# Nanobody design review: a carrier domain-containing protein

The target is a carrier domain-containing protein from Alphaproteobacteria.

Target sequence: MVGDGIDVETAVRGVLGDVLGLGDARTAALEPGTPLFGAMPELDSMAVAGLLTELEDRLGIIIDDDEVDGELLESFGALVAFAKAKVAKAA

Starting nanobody, numbered sequentially along the chain: QLQLVESGGGLVQAGGSLRLSCTASGSVAAMGWFRQGPGKEREFVAVIFVSSGGTYYVDSVKGRFTISRDNAKNTLYLQMNSLKSEDTAVYYCAALGRYGGRLEAYWGKGTRVTVSS

Predicted complex (target, then binder):
Amino acid sequence: MVGDGIDVETAVRGVLGDVLGLGDARTAALEPGTPLFGAMPELDSMAVAGLLTELEDRLGIIIDDDEVDGELLESFGALVAFAKAKVAKAA
Amino acid sequence: QLQLVESGGGLVQAGGSLRLSCTASGSVAAMGWFRQGPGKEREFVAVIFVSSGGTYYVDSVKGRFTISRDNAKNTLYLQMNSLKSEDTAVYYCAALGRYGGRLEAYWGKGTRVTVSS
């Protein structure tokens, strides 16, 4: 269970850093207001597939097709909030 | 398995228009267009998210290209206006779907667009 030893924000941060190849400094600098989709050239619609798949794997969640939207990827905070909600429902 | 079938490519003069189509064989979460010009890597062009209808474009095509979808026909369109020589590329339809038990990207075989002066 992801929630036992790791907070969801830390997991989401790690997924973003790994999938997008951000490096340690950029990964650590992510803040709730940090814009993502449309603002980061590394995060195009191809990278979205990899990102969502990795979130599913690391958090043990399923992201429904109707939840796949540019708005959940607007900012780091939006993505963390989405992930927290999904993890809470899977528990 | 998801199949994506593109059409609408061809030869067009600069300043002209083309409309690309892509039909998906099953349900998808998002559909979009990528392109690969001569000697270049494949690049993102546009995407539409099925549930919200939200659309996103690369800056170089904003105002010239319009992505849309006919949900009943499961068909994606790209209306390309004011075409320039730098738009010459093979255009690929792409979709996000869950056909291998995971959310993955699926690709069409591409349709060639050539813009001549």

All structures and binding outcomes here are computed predictions, and none has been measured.

Design 1. V28T and A29R alter the binder's first hypervariable loop, CDR1, where Val28 has no steady partner and Ala29 rests against target Asp65 and Val68. The result is a large predicted loss, so the starting sequence remains the working design. No reliable bound arrangement emerges. Arginine may be too bulky for the alanine's place, but the changes are not tested separately.

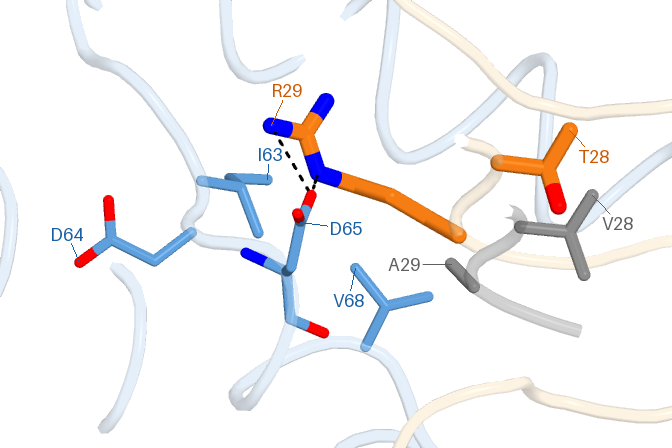
V28T and A29R near target Asp65 and Val68, with old side chains gray, new ones orange and target residues blue. Each close-up shows one of several predicted models, with close polar atoms joined by dashes; the text counts only contacts that most of the models share.

Design 2. V47Y enlarges a binder residue at the edge of CDR2 that touches target Phe37 and Ser45. Predicted binding is essentially unchanged, and valine stays. The tyrosine makes no lasting contact, which suggests that the valine's contacts contribute little.

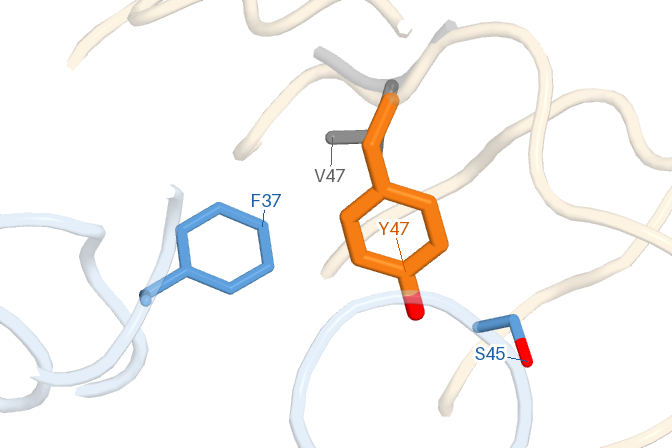
V47Y beside target Phe37 and Ser45.

Design 3. L103F changes a CDR3 leucine that lies against target Leu52 and forms a backbone hydrogen bond with Thr53 in the same helix. A predicted gain makes this the working design. Phe103 keeps both interactions and adds target Ala49, Glu56 and Val68. Its broader ring probably fills the space between helix and neighbouring loop more completely.

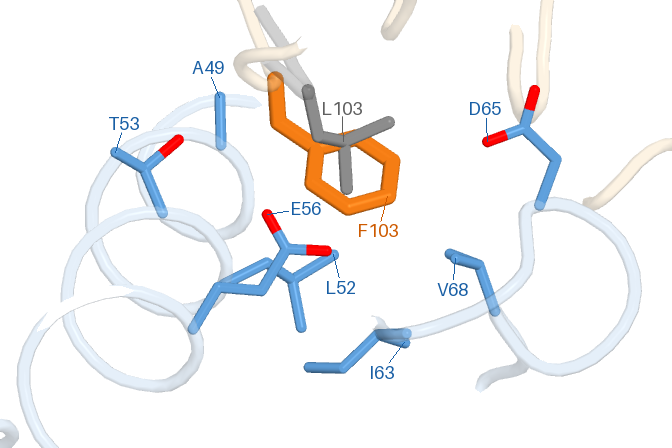
L103F among target Ala49, Leu52, Thr53, Glu56 and Val68.

Design 4. A29R replaces the binder alanine beside target Asp65 and Val68, while F103L removes the ring spanning the target helix and Val68. The predicted loss is large, and neither change is kept. The complex cannot be modelled with confidence. Leu103 is compatible with the starting complex, so suspicion falls on Arg29, shared with design 1.

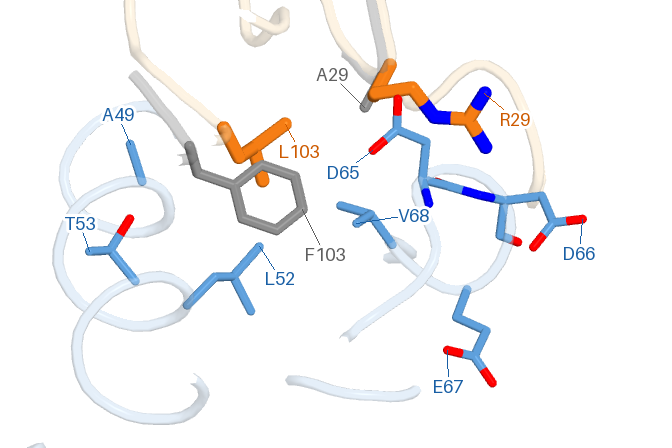
A29R and F103L laid onto the earlier design's pose, near target Leu52, Thr53, Asp65 and Val68.

Design 5. Y56Q replaces a CDR2 ring touching target Phe37 and Gly70. R98Y replaces a CDR3 arginine that forms salt bridges with target Glu56 and Asp65 and a hydrogen bond to the Ile63 backbone. Together they bring a large predicted loss and are dropped. With no dependable structure to inspect, the cause could be lost aromatic packing, lost charge pairing or both.

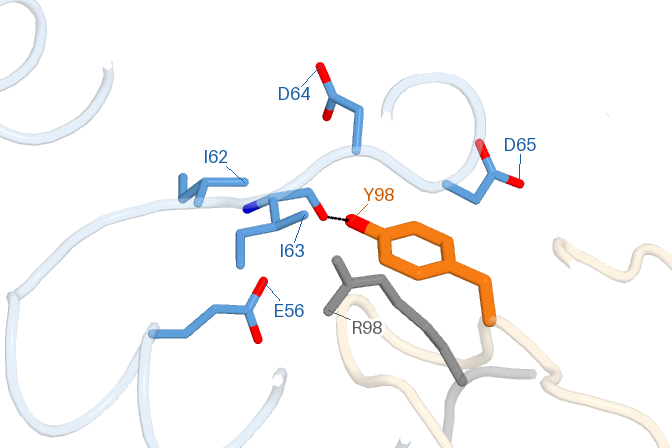
R98Y near target Glu56, Ile63 and Asp65.

Design 6. A105L enlarges a binder alanine, late in CDR3, that touches Met46 on the target helix. A predicted loss follows, and alanine stays. Leucine retains Met46 and also reaches target Ser45, so the contacts alone do not explain the result.

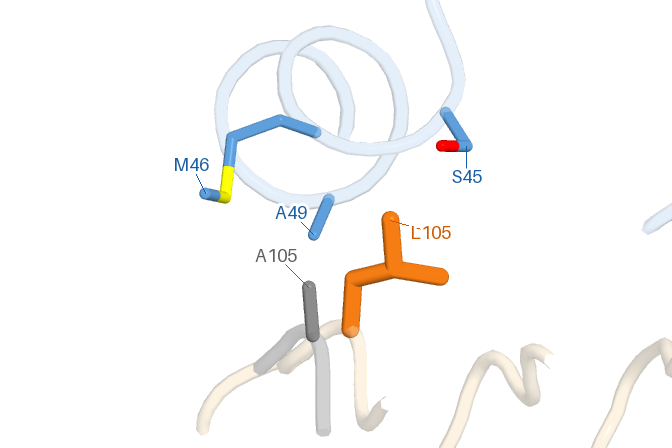
A105L beside target Ser45, Met46 and Ala49.

Design 7. A105D puts a negative charge at the same binder position, next to target Met46. This change is set aside after a large predicted loss. No convincing complex forms in the model, plausibly because a carboxylate is costly to bury against methionine on an already acidic target.

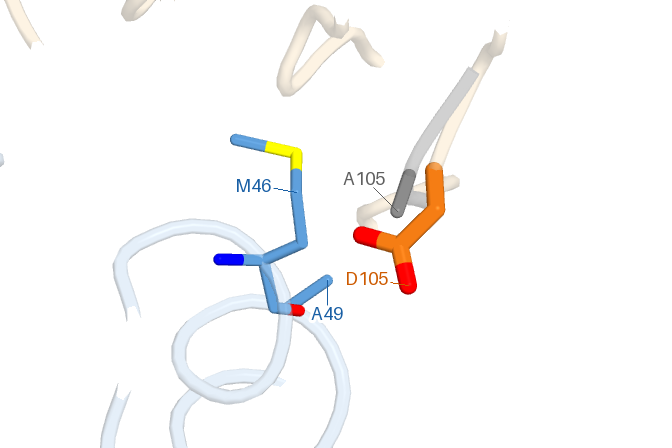
A105D laid onto the earlier design's pose, near target Met46 and Ala49.

Design 8. L96I and E104T alter CDR3, where Leu96 leans on target Ala49 and Glu104 only grazes it. The pair yields a predicted gain and joins the working design. Ile96 touches target Met46, Val48 and Ala49, while Thr104 remains peripheral. Binder Phe103 picks up target Ile63, and binder Ala29 leaves target Asp65. Isoleucine's branching may fit the helix better, and removing a negative charge may also help.

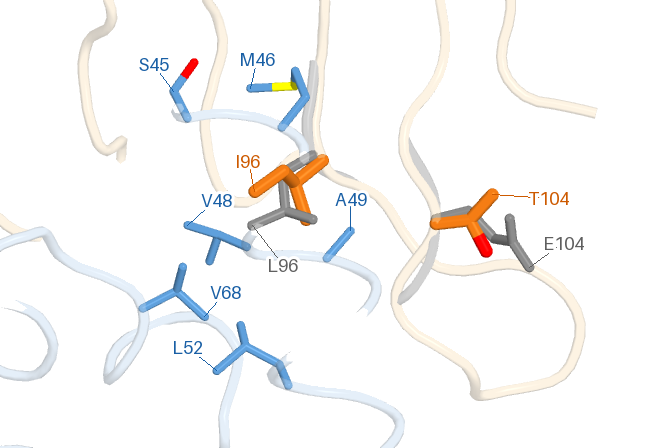
L96I and E104T near target Met46, Val48 and Ala49.

Design 9. F49W expands a CDR2 ring seated against target Phe37, Val68, Asp69 and Gly70. The model predicts a gain, and the change is carried forward. Trp49 holds those partners and extends to target Val48 and Leu73, probably filling a hydrophobic hollow more fully. Binder Tyr56 also shifts from target Gly70 to Gly38, hydrogen bonding to its backbone.

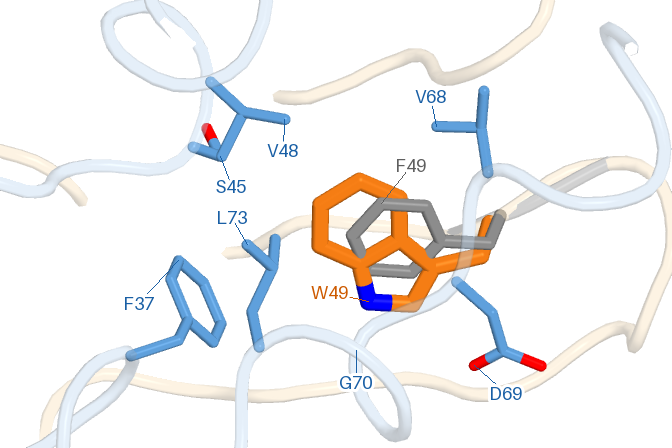
F49W among target Phe37, Val48, Val68 and Leu73.

Design 10. A105L returns on the updated working design, whose Ala105 still touches target Met46. Again there is a predicted loss, and alanine is retained. Leucine finds no new partner, and binder Phe34 loses target Asp44. Both leucine results suggest that extra bulk here disturbs how the binder sits.

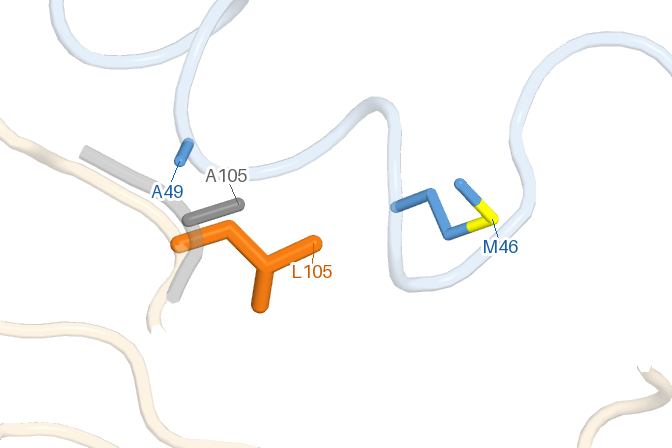
A105L beside target Met46 and Ala49.

Design 11. A95L changes a binder alanine at the base of CDR3 with no consistent target contact. It produces a large predicted loss and is discarded. Leu95 only brushes target Met46, while binder Trp49 loses target Val48. The larger side chain may distort the loop's support within the nanobody.

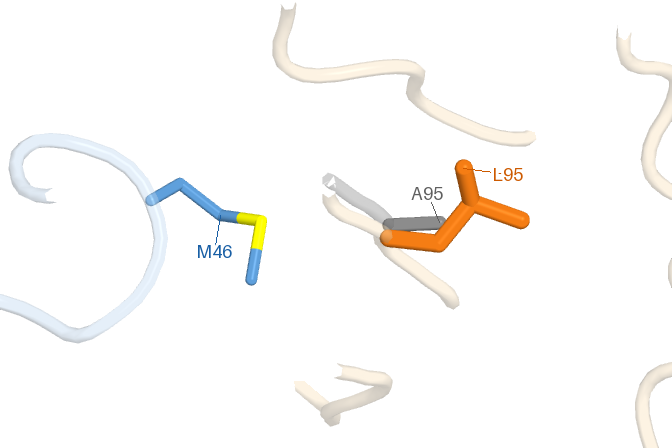
A95L near target Met46.

Design 12. S52W replaces a CDR2 serine that hydrogen bonds to Asp69 in a target loop. Serine stays, as the predicted loss is large. Tryptophan lies against Asp69 and bonds to the backbone of target Asp66 instead. A small hydroxyl probably suits this acidic edge better than a bulky ring.

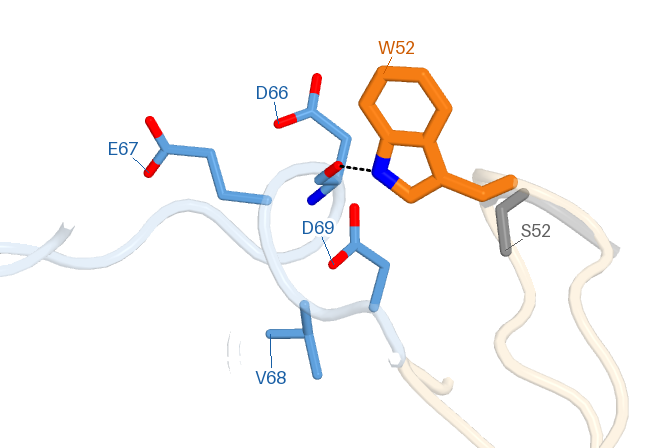
S52W beside target Asp66 and Asp69.

Design 13. S27R changes a CDR1 serine that skims target Asp65, and Y56W changes the binder tyrosine lying on target Phe37 and Gly38. Neither a clear gain nor a loss is predicted, so the working design stands. Arg27 forms a salt bridge with Asp65, Trp56 keeps the packing without the Gly38 hydrogen bond, and binder Phe44 meets target Asp44. These effects may cancel, or each may be small.

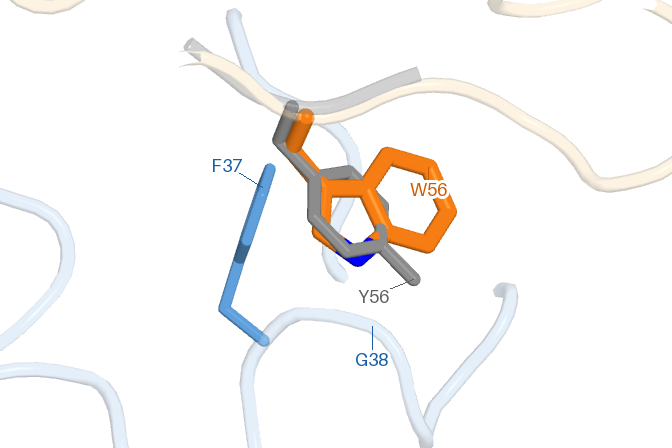
Y56W beside target Phe37 and Gly38.

Design 14. R98N shortens and neutralises the binder arginine linking target Glu56, Asp65 and the Ile63 backbone. The outcome is a predicted loss, and arginine remains. Asparagine manages only a hydrogen bond to Asp65, and binder Tyr56 loses its bond to target Gly38. Spanning these acidic residues appears to take both length and positive charge.

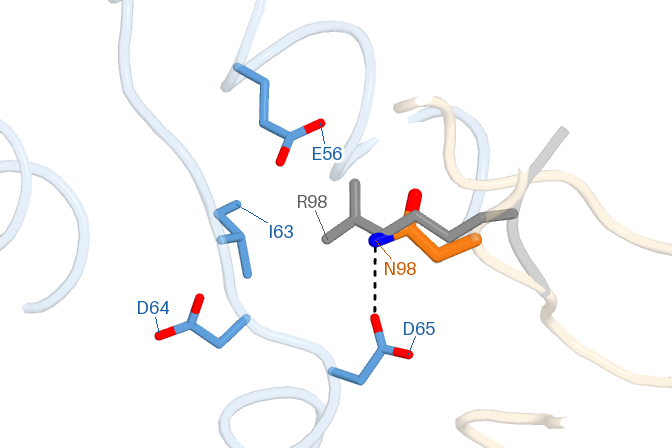
R98N near target Glu56, Ile63 and Asp65.

Design 15. Y56L replaces the binder tyrosine that covers target Phe37 and bonds to Gly38. With a predicted loss, it is not adopted. Leucine retains only Phe37. Binder Trp49, Ile96 and Trp107 lose target Val48, Ala49 and Met46 respectively, while binder Ala105 and Trp107 meet target Ser45. The ring may therefore help orient the wider interface.

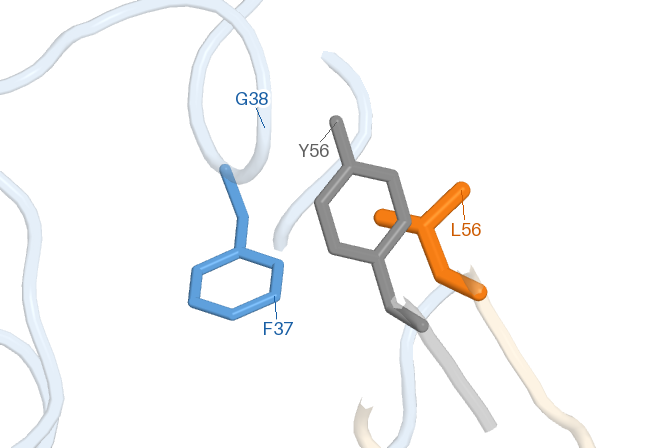
Y56L beside target Phe37 and Gly38.

Design 16. I96L restores the binder's original leucine where isoleucine now touches target Val48 and Ala49. The reversal gives a predicted loss, so isoleucine stays. Leucine reaches only Ala49, and binder Ala29 and Trp49 lose target Val68 and Val48 respectively. Because binder Thr104 is unchanged, this supports a contribution from isoleucine's shape in design 8.

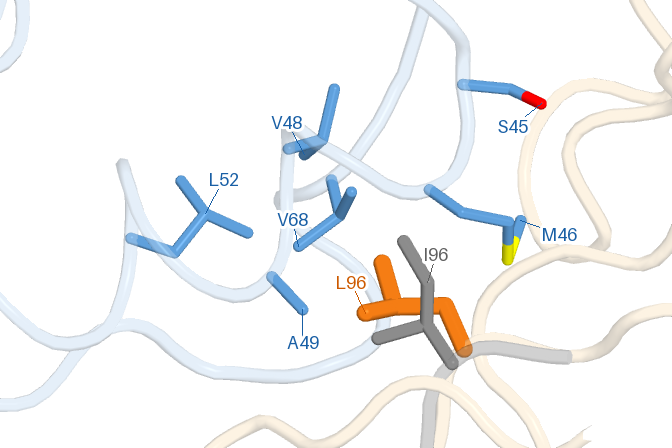
I96L near target Val48, Ala49 and Val68.

Design 17. S51Y replaces a CDR2 serine that touches target Asp66 and hydrogen bonds to its backbone. Predicted binding holds roughly level, and serine is kept. Tyrosine gives up the bond but lies across target Asp65 and Asp66, apparently an even trade.

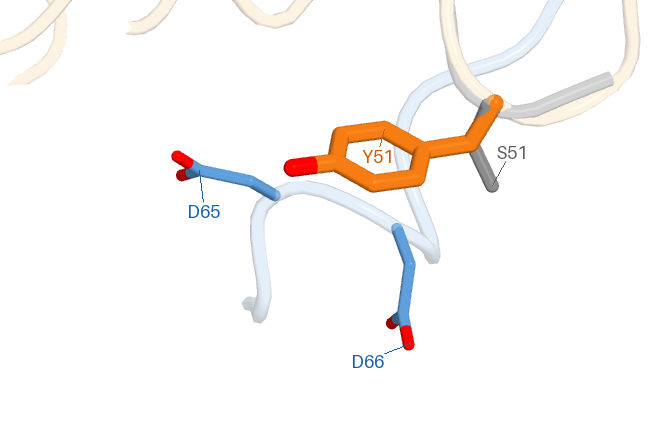
S51Y beside target Asp65 and Asp66.

The best overall is design 9, carrying F49W, L96I, L103F and E104T. It shows a large predicted gain over the start, with moderate confidence in its modelled interface.

Final sequence: QLQLVESGGGLVQAGGSLRLSCTASGSVAAMGWFRQGPGKEREFVAVIWVSSGGTYYVDSVKGRFTISRDNAKNTLYLQMNSLKSEDTAVYYCAAIGRYGGRFTAYWGKGTRVTVSS

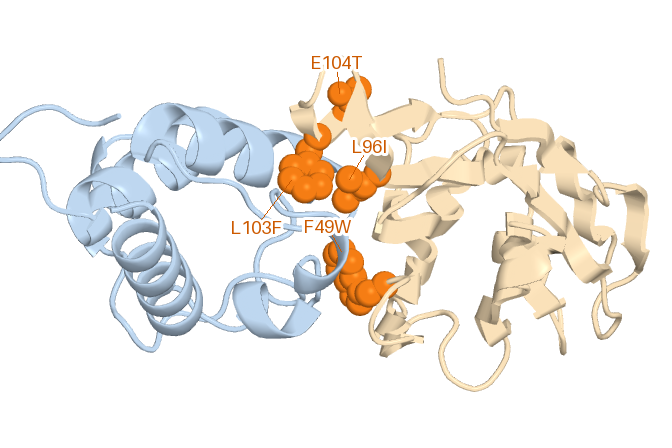
The final complex, with the target pale blue, the binder pale orange and side chains that differ from the start as orange spheres.

The predictions favor well-fitted hydrophobic side chains on the target surface formed by Phe37, Val48, Ala49, Leu52, Val68 and Leu73. The binder supplies these through large aromatics, Trp49 and Phe103, and the beta-branched Ile96. The separate value of binder Thr104 is untested.

Around that core, they favor polar groups matched to an acidic rim: the long, positive binder Arg98 between target Glu56 and Asp65, and the small binder Ser52 at target Asp69. Binder Arg102 pairs with target Asp57, though it is never varied. Binder position 56 appears to prefer an aromatic ring against target Phe37 and Gly38, while positions 47 and 51 tolerate tyrosine without benefit.

The predictions argue against enlarging binder Ala95 or Ser52, placing bulk or negative charge at Ala105 and, less certainly, putting arginine at position 29. Added size is predicted to help where an existing hydrophobic contact can extend into the central patch, but an extra contact alone is no assurance of a gain.